Designing an antibody Fv against a TonB C-terminal domain

An arginine on a strand of the TonB C-terminal domain-containing protein from Pacificimonas flava meets both chains of the starting antibody Fv, VH and VL. Every structure and outcome here is a computed prediction, and none comes from an experiment.

Target sequence: MLMVAPAVLAWAGPVKAAWRERAVSHIVSHQVMPRSAELRGVSCRTNLTITVDGNGLVTRYDVAPRCSSDILARATDDLMLTLPQFPPPPQRKGGTAVLPISWPPTG

Starting design: VH: QVQLVQSGSEVKKPGASVTVSCKASGYTFTEYFIHWVRQAPGQGLEWIGWILPASGVTNYGQKFEDRVSMTRETSISTAYMELRSLRSDDTAVYYCLTRSLRESDYEEYWGQGTLVTVSS VL: DIQMTQSPSTLSASVGDRVTITCRASQTVNNYLAWYQQKPGKAPNILIYKASSLYNGVPARFSGGGSGTEFTLTISGLQPDDFATYYCQQDYDPPYTFGQGTKVEIK

Structure prediction before any mutation:
Amino acid sequence: MLMVAPAVLAWAGPVKAAWRERAVSHIVSHQVMPRSAELRGVSCRTNLTITVDGNGLVTRYDVAPRCSSDILARATDDLMLTLPQFPPPPQRKGGTAVLPISWPPTG
Amino acid sequence: QVQLVQSGSEVKKPGASVTVSCKASGYTFTEYFIHWVRQAPGQGLEWIGWILPASGVTNYGQKFEDRVSMTRETSISTAYMELRSLRSDDTAVYYCLTRSLRESDYEEYWGQGTLVTVSS
Amino acid sequence: DIQMTQSPSTLSASVGDRVTITCRASQTVNNYLAWYQQKPGKAPNILIYKASSLYNGVPARFSGGGSGTEFTLTISGLQPDDFATYYCQQDYDPPYTFGQGTKVEIK
Repeated sequence: MLMVAPAVLAWAGPVKAAWRERAVSHIVSHQVMPRSAELRGVSCRTNLTITVDGNGLVTRYDVAPRCSSDILARATDDLMLTLPQFPPPPQRKGGTAVLPISWPPTG
Repeated sequence: QVQLVQSGSEVKKPGASVTVSCKASGYTFTEYFIHWVRQAPGQGLEWIGWILPASGVTNYGQKFEDRVSMTRETSISTAYMELRSLRSDDTAVYYCLTRSLRESDYEEYWGQGTLVTVSS
Repeated sequence: DIQMTQSPSTLSASVGDRVTITCRASQTVNNYLAWYQQKPGKAPNILIYKASSLYNGVPARFSGGGSGTEFTLTISGLQPDDFATYYCQQDYDPPYTFGQGTKVEIK
């Protein structure tokens, strides 16, 4: 079965892996666990697919599966709407990457 | 219904500045990009830049970077594009448009366009 | 800048024809390509996004294909409402450039 479009993984090798790690760290450093989610004891682990341009600015994202908690689903959307810039992609070539995201943030 | 209503046409002299406004309704203003695109008479389309209203972050085409400013006022759901140091080849219809950031529910809506005429 | 070149520049066709418009990018844009229809005096209308995804409300006779540097818009069974100018746009790497347009005229 061909899983997840190969064309969306334009970056390859060690450079892609290193950028991906920096991108995940960037997300974690900007996550703020909503107080209402903490009080309710809810959590979410999902995949964030992002598309960045050559400057590292987010142009698209999607979250699948959607967090079952509406609080955390909204927190994910709010993060993406306010997270202005990722590290520049390799060779300033825009692309798409699938990043793990957890609520609460791991680490 | 989603609407983007732009300010009216403008006539300007070379060297002046123009600001086009784009008032949004029918959706959550902070959840979409606002892009600006122009079209000179009888010509094709040219992308100018975007703003993400939630953060105020902008991304301008290099051709415009020194002359354009994009801003917004979230309390009235309005985006603005200022183009400075106008020249005759800036004569065009200027469009604002929304564009979804989230792909699974892609939406795109265009304003009606604003004609800016630059003539001596 | 990524140049987008459409062909043909003008196309004469009859109602019922199958027409194909080609868009070529000077370097890869992966699948970050949209197709627009524009009638005189009106704003463009999006038809296709992500190279092949049909925008909601757009008739099924419109379809998009291709990836990388070569893309097509196909109209299967041209209708009177389809006589217009068509543009492609890449949103892979800024500036997000448009093709020069293809005018579809009545034969």

Residues are numbered sequentially along each chain. Binder residues carry VH or VL; all others belong to the target. Each candidate is compared with the parent sequence, the best design so far.

1. What follows from aspartate in place of VH Glu31, a CDR-H1 residue resting against Leu81 on a target helix? The candidate outperforms the starting design in silico by a wide margin and becomes the parent sequence. VH Asp31 forms a salt bridge with Arg74. The charge is unchanged, so the shorter side chain probably positions its carboxylate better.

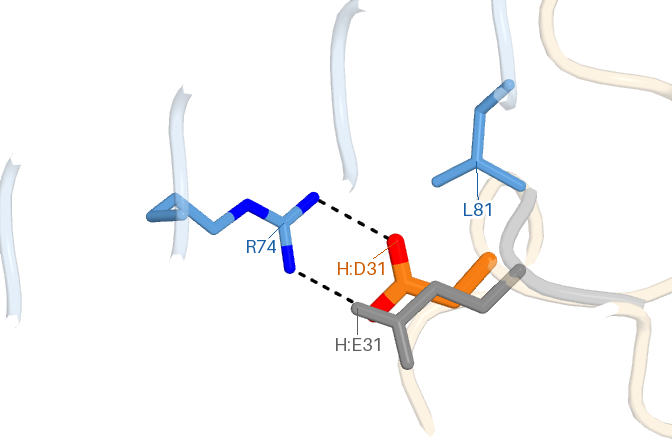
Aspartate (orange) in place of VH Glu31 (gray), with target Arg74 and Leu81 (blue). In every panel, a dashed line is a polar contact in that particular model; the text goes by what most predictions agree on, which may be fewer bonds.

2. VH Leu52 in CDR-H2 lies against Leu81 and Pro84, while VL Tyr92 in CDR-L3 grazes Gly94. How do glycine in place of the leucine and threonine in place of the tyrosine fare? Together they underperform in silico. VH Gly52 makes no lasting contact, VL Thr92 only brushes Asp53, and VH Phe33 loses Thr59. Lost hydrophobic contact is a plausible cause, though either mutation could contribute.

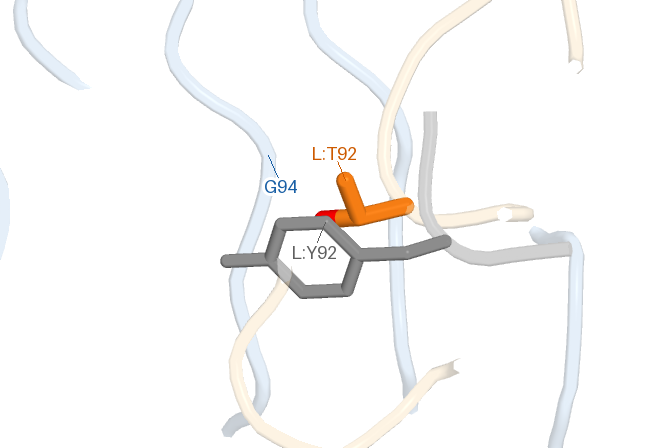
Threonine in place of VL Tyr92, with target Gly94.

3. VH Ala54 touches Leu81, and VH Leu101 in CDR-H3 nestles against Val58 through Tyr61 and Leu81, pairing its backbone with Tyr61. Can the interface take glutamate in place of VH Ala54 and lysine in place of VH Leu101? This candidate underperforms badly in silico, and the complex cannot be modelled with confidence. Both mutations put charge beside the nonpolar Leu81, which is probably costly.

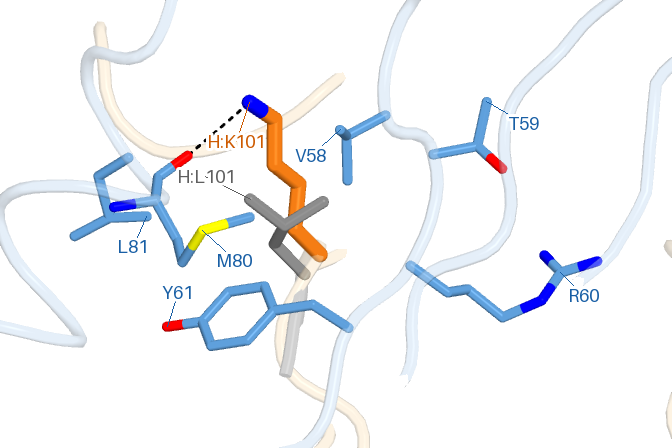
Lysine in place of VH Leu101, with target Val58 through Tyr61, Met80 and Leu81.

4. What about phenylalanine in place of VL Tyr96, a CDR-L3 residue that only skims Thr59? The mutation underperforms in silico. The ring now sits against Thr59, but VH Leu101 loses Val58 and VL Tyr32 loses its hydrogen bond to Thr51. The tyrosine hydroxyl may help hold the neighboring loops in position.

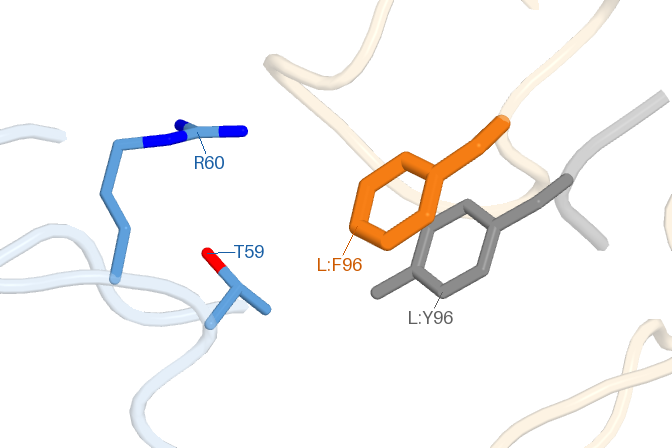
Phenylalanine in place of VL Tyr96, with target Thr59 and Arg60.

5. VH Leu52 covers Leu81 and Pro84, and VL Asp91 holds Arg60 by a salt bridge and a backbone hydrogen bond. What comes of tyrosine in place of VH Leu52 with glutamine in place of VL Asp91? The pair underperforms severely in silico, leaving the binding mode uncertain. The ring may crowd Leu81, or the neutral amide may be a poor partner for Arg60; the two effects cannot be separated.

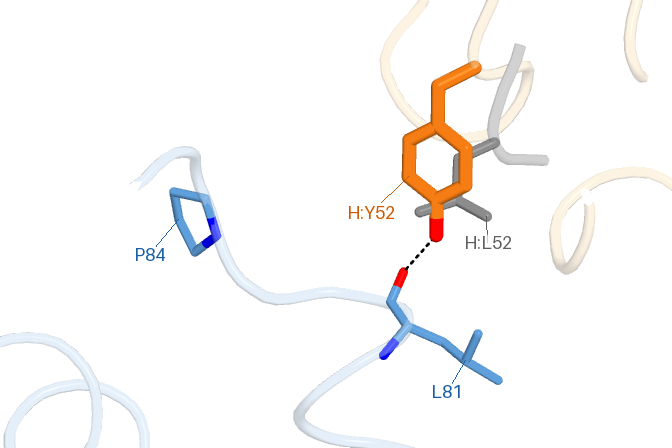
Tyrosine in place of VH Leu52, with target Leu81 and Pro84.

6. VH Arg102 lies along Tyr61 and Asp77, forming a salt bridge with the latter, while VL Tyr96 skims Thr59. How does a candidate do with asparagine in place of VH Arg102 and histidine in place of VL Tyr96? In silico it underperforms by a long way, and no reliable arrangement emerges. Asparagine lacks arginine's reach and charge, a likely handicap, although the histidine may also matter.

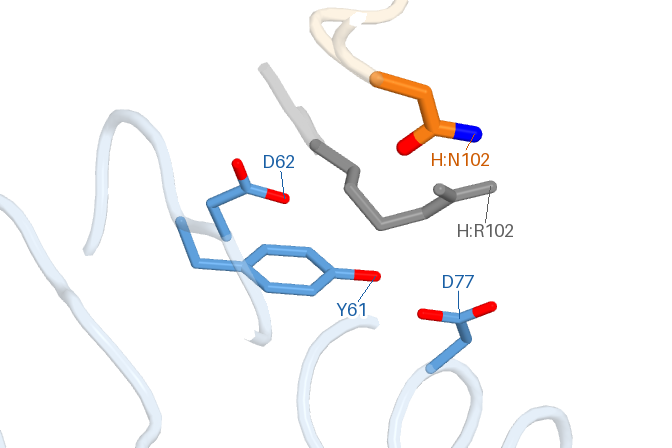
Asparagine in place of VH Arg102, laid onto the parent's pose, with target Tyr61, Asp62 and Asp77.

7. What happens with serine in place of VH Asp31, the salt-bridge partner of Arg74? The candidate heavily underperforms the parent sequence in silico. Serine loses the bridge and merely grazes Leu81. Taken with the original glutamate, this suggests that the position needs both a short side chain and a negative charge.

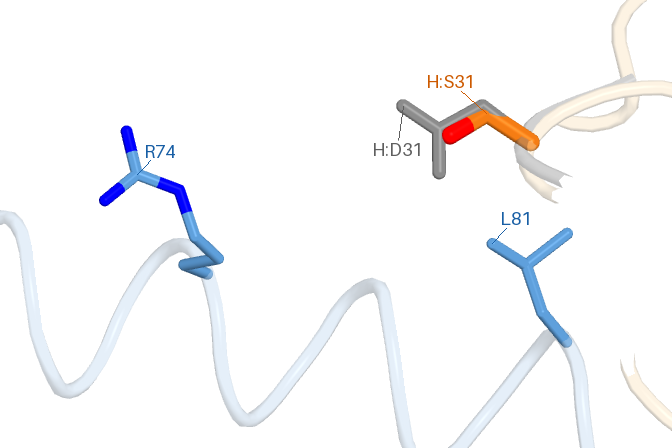
Serine in place of VH Asp31, with target Arg74 and Leu81.

8. VH Asn59 in CDR-H2 touches Leu57 in a target loop. How does phenylalanine in place of this asparagine fare? It underperforms sharply in silico, and the prediction offers no trustworthy placement of the Fv. An aromatic ring can suit a leucine neighbor, but here it may be too bulky, or too nonpolar for nearby Asp53.

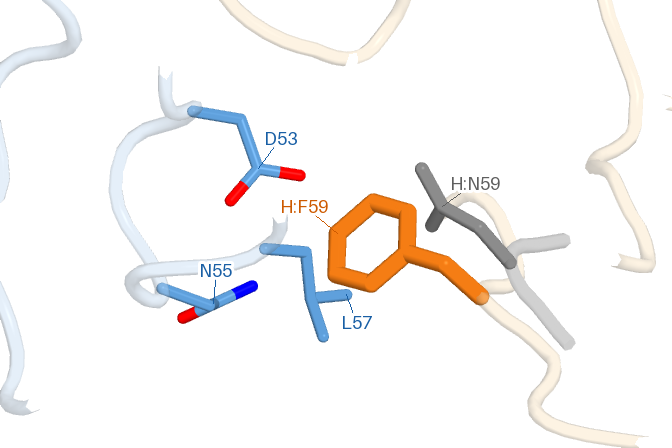
Phenylalanine in place of VH Asn59, with target Asp53, Asn55 and Leu57.

9. VH Glu103 touches Asp62, forms a salt bridge with Arg60 and pairs its backbone with Tyr61. VL Tyr32 in CDR-L1 rests on Thr51 and Arg60 and hydrogen-bonds to Thr51 and Thr96. What do serine in place of VH Glu103 and phenylalanine in place of VL Tyr32 bring? The combination underperforms in silico. Serine keeps only the backbone pairing, phenylalanine keeps only the ring contacts, and VH Leu52 and VH Val57 leave Pro84. The missing salt bridge is a reasonable suspect, but it is not isolated.

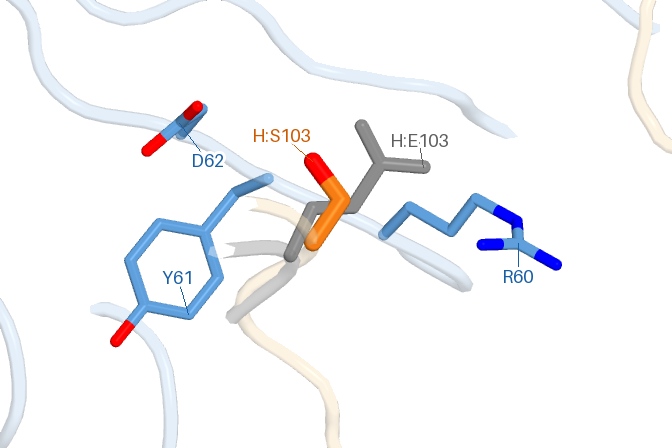
Serine in place of VH Glu103, with target Arg60, Tyr61 and Asp62.

10. What is the effect of leucine in place of VL Tyr92, which just reaches Gly94? This candidate outperforms the parent sequence in silico and replaces it. Leucine settles against Gly94, VL Thr28 gains a backbone hydrogen bond to Lys93, and VL Asp93 engages both the charge of Lys93 and the backbone of Gly94. The more compact side chain seems to let this target loop approach VL.

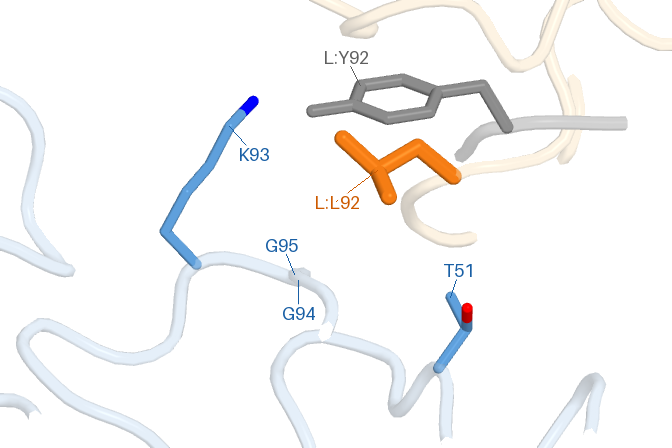
Leucine in place of VL Tyr92, with target Thr51, Lys93, Gly94 and Gly95.

11. VH Phe33 in CDR-H1 sits against Thr59. How does tryptophan in place of this phenylalanine compare? It underperforms in silico, and the gap is large. Tryptophan still meets Thr59, but VH Leu101 no longer does, so the bigger ring may be displacing CDR-H3.

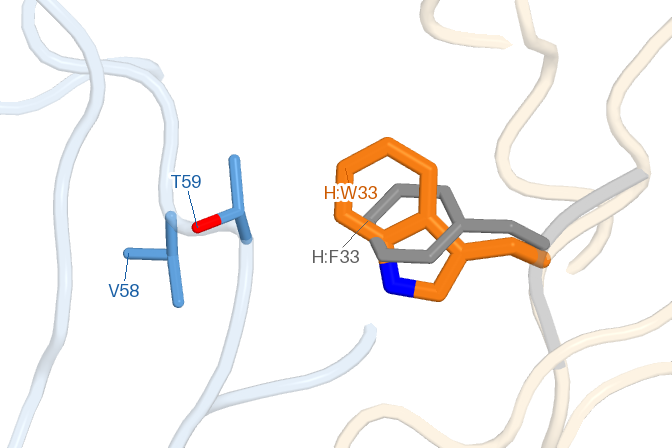
Tryptophan in place of VH Phe33, with target Val58 and Thr59.

12. And leucine in place of VH Phe33, at the same contact with Thr59? The candidate underperforms in silico, though less severely. Leucine hardly reaches Thr59, and VH Leu101 loses Leu81. Phenylalanine appears to fill a space that leucine underfills and tryptophan crowds.

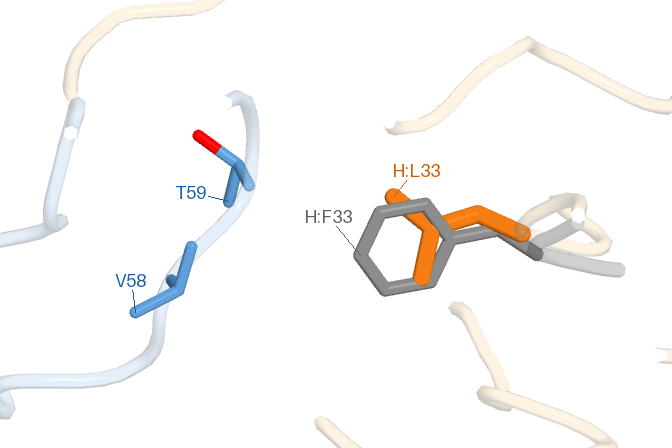
Leucine in place of VH Phe33, with target Val58 and Thr59.

13. In the current parent sequence, VH Glu103 lies against Arg60, pairs with the Tyr61 backbone and sits near the like-charged Asp62. What does tyrosine in place of VH Glu103 do? It underperforms drastically in silico. Tyrosine keeps the backbone pairing and even hydrogen-bonds to Arg60, but VH Arg99 now lies close to Arg60, and VL Thr28 and VL Asp93 lose Lys93. The glutamate probably offsets the positive charges gathered here.

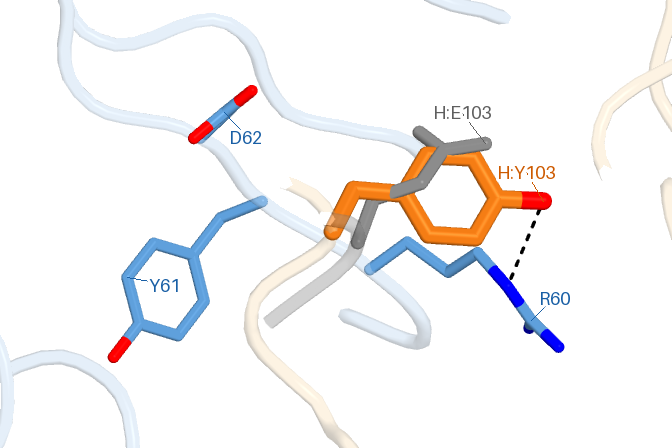
Tyrosine in place of VH Glu103, with target Arg60, Tyr61 and Asp62.

14. With VH Leu52 on Leu81 and VH Glu103 on Arg60 and Tyr61, what results from valine in place of the leucine and phenylalanine in place of the glutamate? Here the candidate greatly underperforms in silico. Valine scarcely reaches Leu81. Phenylalanine keeps the Arg60 and Tyr61 contacts, but VH Arg99 again nears Arg60 and the same Lys93 bonds vanish. The resemblance to the tyrosine candidate points to the lost glutamate, without clearing valine.

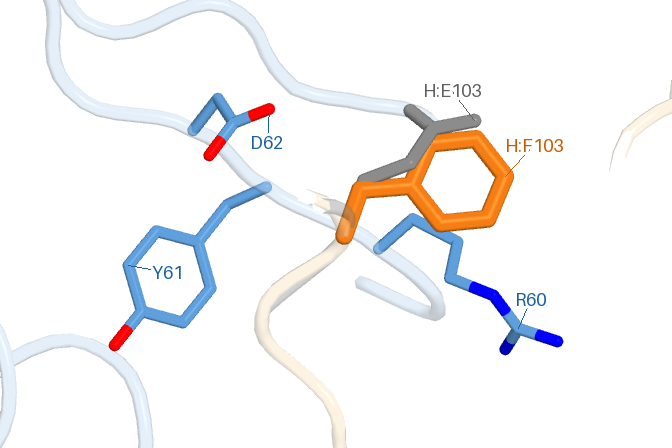
Phenylalanine in place of VH Glu103, with target Arg60, Tyr61 and Asp62.

15. VH Phe33 contacts Thr59, and VH Arg102 contacts Tyr61 and Asp77. How do alanine in place of VH Phe33 and tyrosine in place of VH Arg102 perform? They underperform in silico by a wide margin, with no dependable model of the complex. Alanine presumably leaves a gap over Thr59, and tyrosine cannot form the salt bridge to Asp77; either could be responsible.

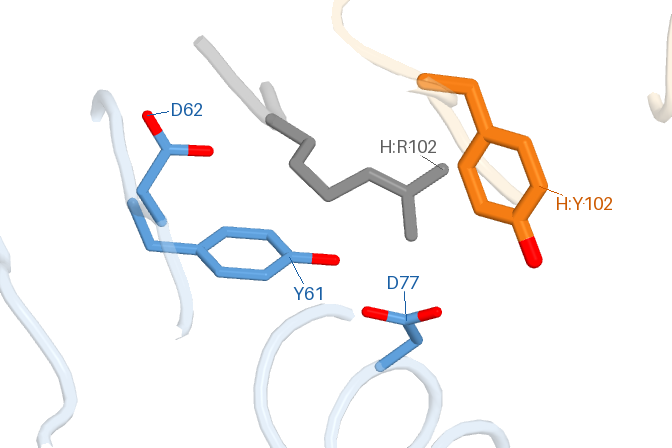
Tyrosine in place of VH Arg102, laid onto the parent's pose, with target Tyr61, Asp62 and Asp77.

16. VH Glu107 in CDR-H3 has no lasting target contact, whereas VL Tyr32 rests on Thr51 and Arg60 and hydrogen-bonds to Thr51 and Thr96. What about leucine in place of VH Glu107 with phenylalanine in place of VL Tyr32? The pair outperforms the parent sequence in silico, and both mutations are carried forward. Leucine also stays off the target, phenylalanine keeps the ring contacts without the hydrogen bonds, and VH Ser104 loses its bond to Asp62. These contacts do not explain the gain, and neither mutation can be credited alone.

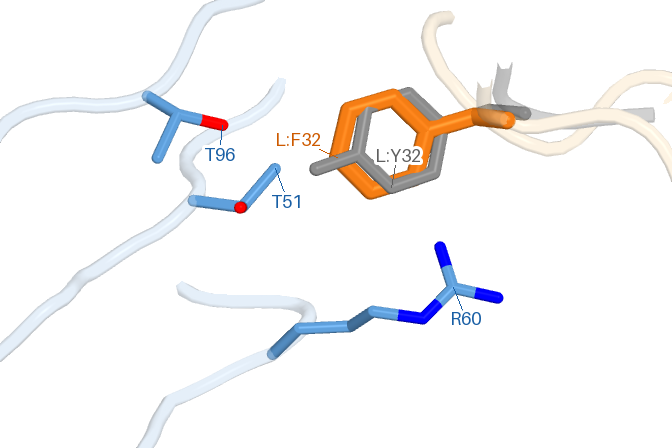
Phenylalanine in place of VL Tyr32, with target Thr51, Arg60 and Thr96.

17. VH Glu103 now forms a salt bridge with Arg60, while VL Asp93 forms one with Lys93 and hydrogen-bonds to the Gly54 and Gly94 backbones. What follows from glutamine in place of VH Glu103 and tyrosine in place of VL Asp93? In silico, the candidate underperforms. Glutamine touches Arg60 and Asp62 and keeps its pairing with Tyr61, tyrosine holds Gly94, and VH Leu101 and VH Ser104 gain contacts. However, both salt bridges go, VL Gln27 and VL Thr28 release Lys93, and VL Leu92 leaves Gly94. The losses probably outweigh the gains.

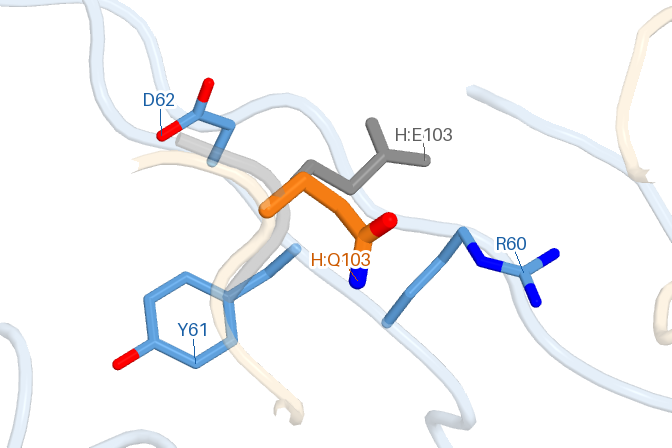
Glutamine in place of VH Glu103, with target Arg60, Tyr61 and Asp62.

The best design overall is candidate 16, carrying VH Asp31, VH Leu107, VL Phe32 and VL Leu92. It far outperforms the starting design in silico, and its interface is predicted with confidence.

Final design: VH: QVQLVQSGSEVKKPGASVTVSCKASGYTFTDYFIHWVRQAPGQGLEWIGWILPASGVTNYGQKFEDRVSMTRETSISTAYMELRSLRSDDTAVYYCLTRSLRESDYLEYWGQGTLVTVSS VL: DIQMTQSPSTLSASVGDRVTITCRASQTVNNFLAWYQQKPGKAPNILIYKASSLYNGVPARFSGGGSGTEFTLTISGLQPDDFATYYCQQDLDPPYTFGQGTKVEIK

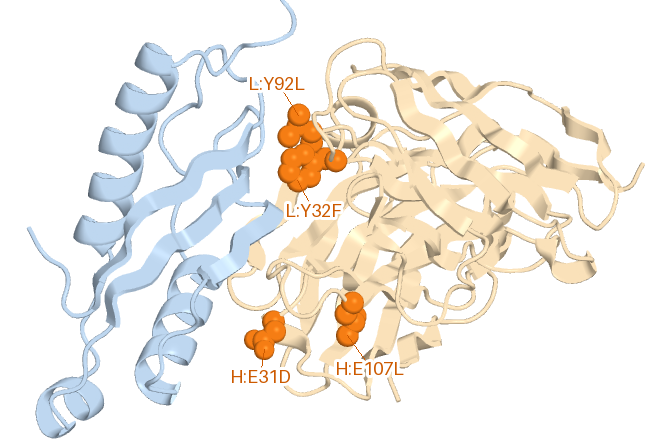
The final complex, with the target pale blue, the binder pale orange and side chains that differ from the start as orange spheres.

What does this target want from a binder? The predictions favor matching its charges: a short acid at VH Asp31 for Arg74, the acids VH Glu103 and VL Asp91 for Arg60, VL Asp93 for Lys93, and the long, basic VH Arg102 for Asp77. Of these positions, only VH 31 and VH 103 are tested alone. CDR-H3 also pairs its backbone with Tyr61 through VH Leu101 and VH Glu103.

Around these charges, the predictions favor nonpolar side chains of fitting size: VH Phe33 over Thr59, VL Leu92 against Gly94, and VH Leu52, VH Ala54 and VH Leu101 around Leu81. VH Trp50 and VH Asn59 cover Leu57, and a ring at VL 32 lies over Thr51 and Arg60. They disfavor neutralizing the salt bridges, resizing VH Phe33, putting an aromatic ring at VH 59 or VH 103, removing the hydroxyl of VL Tyr96 and, less certainly, placing charge beside Leu81.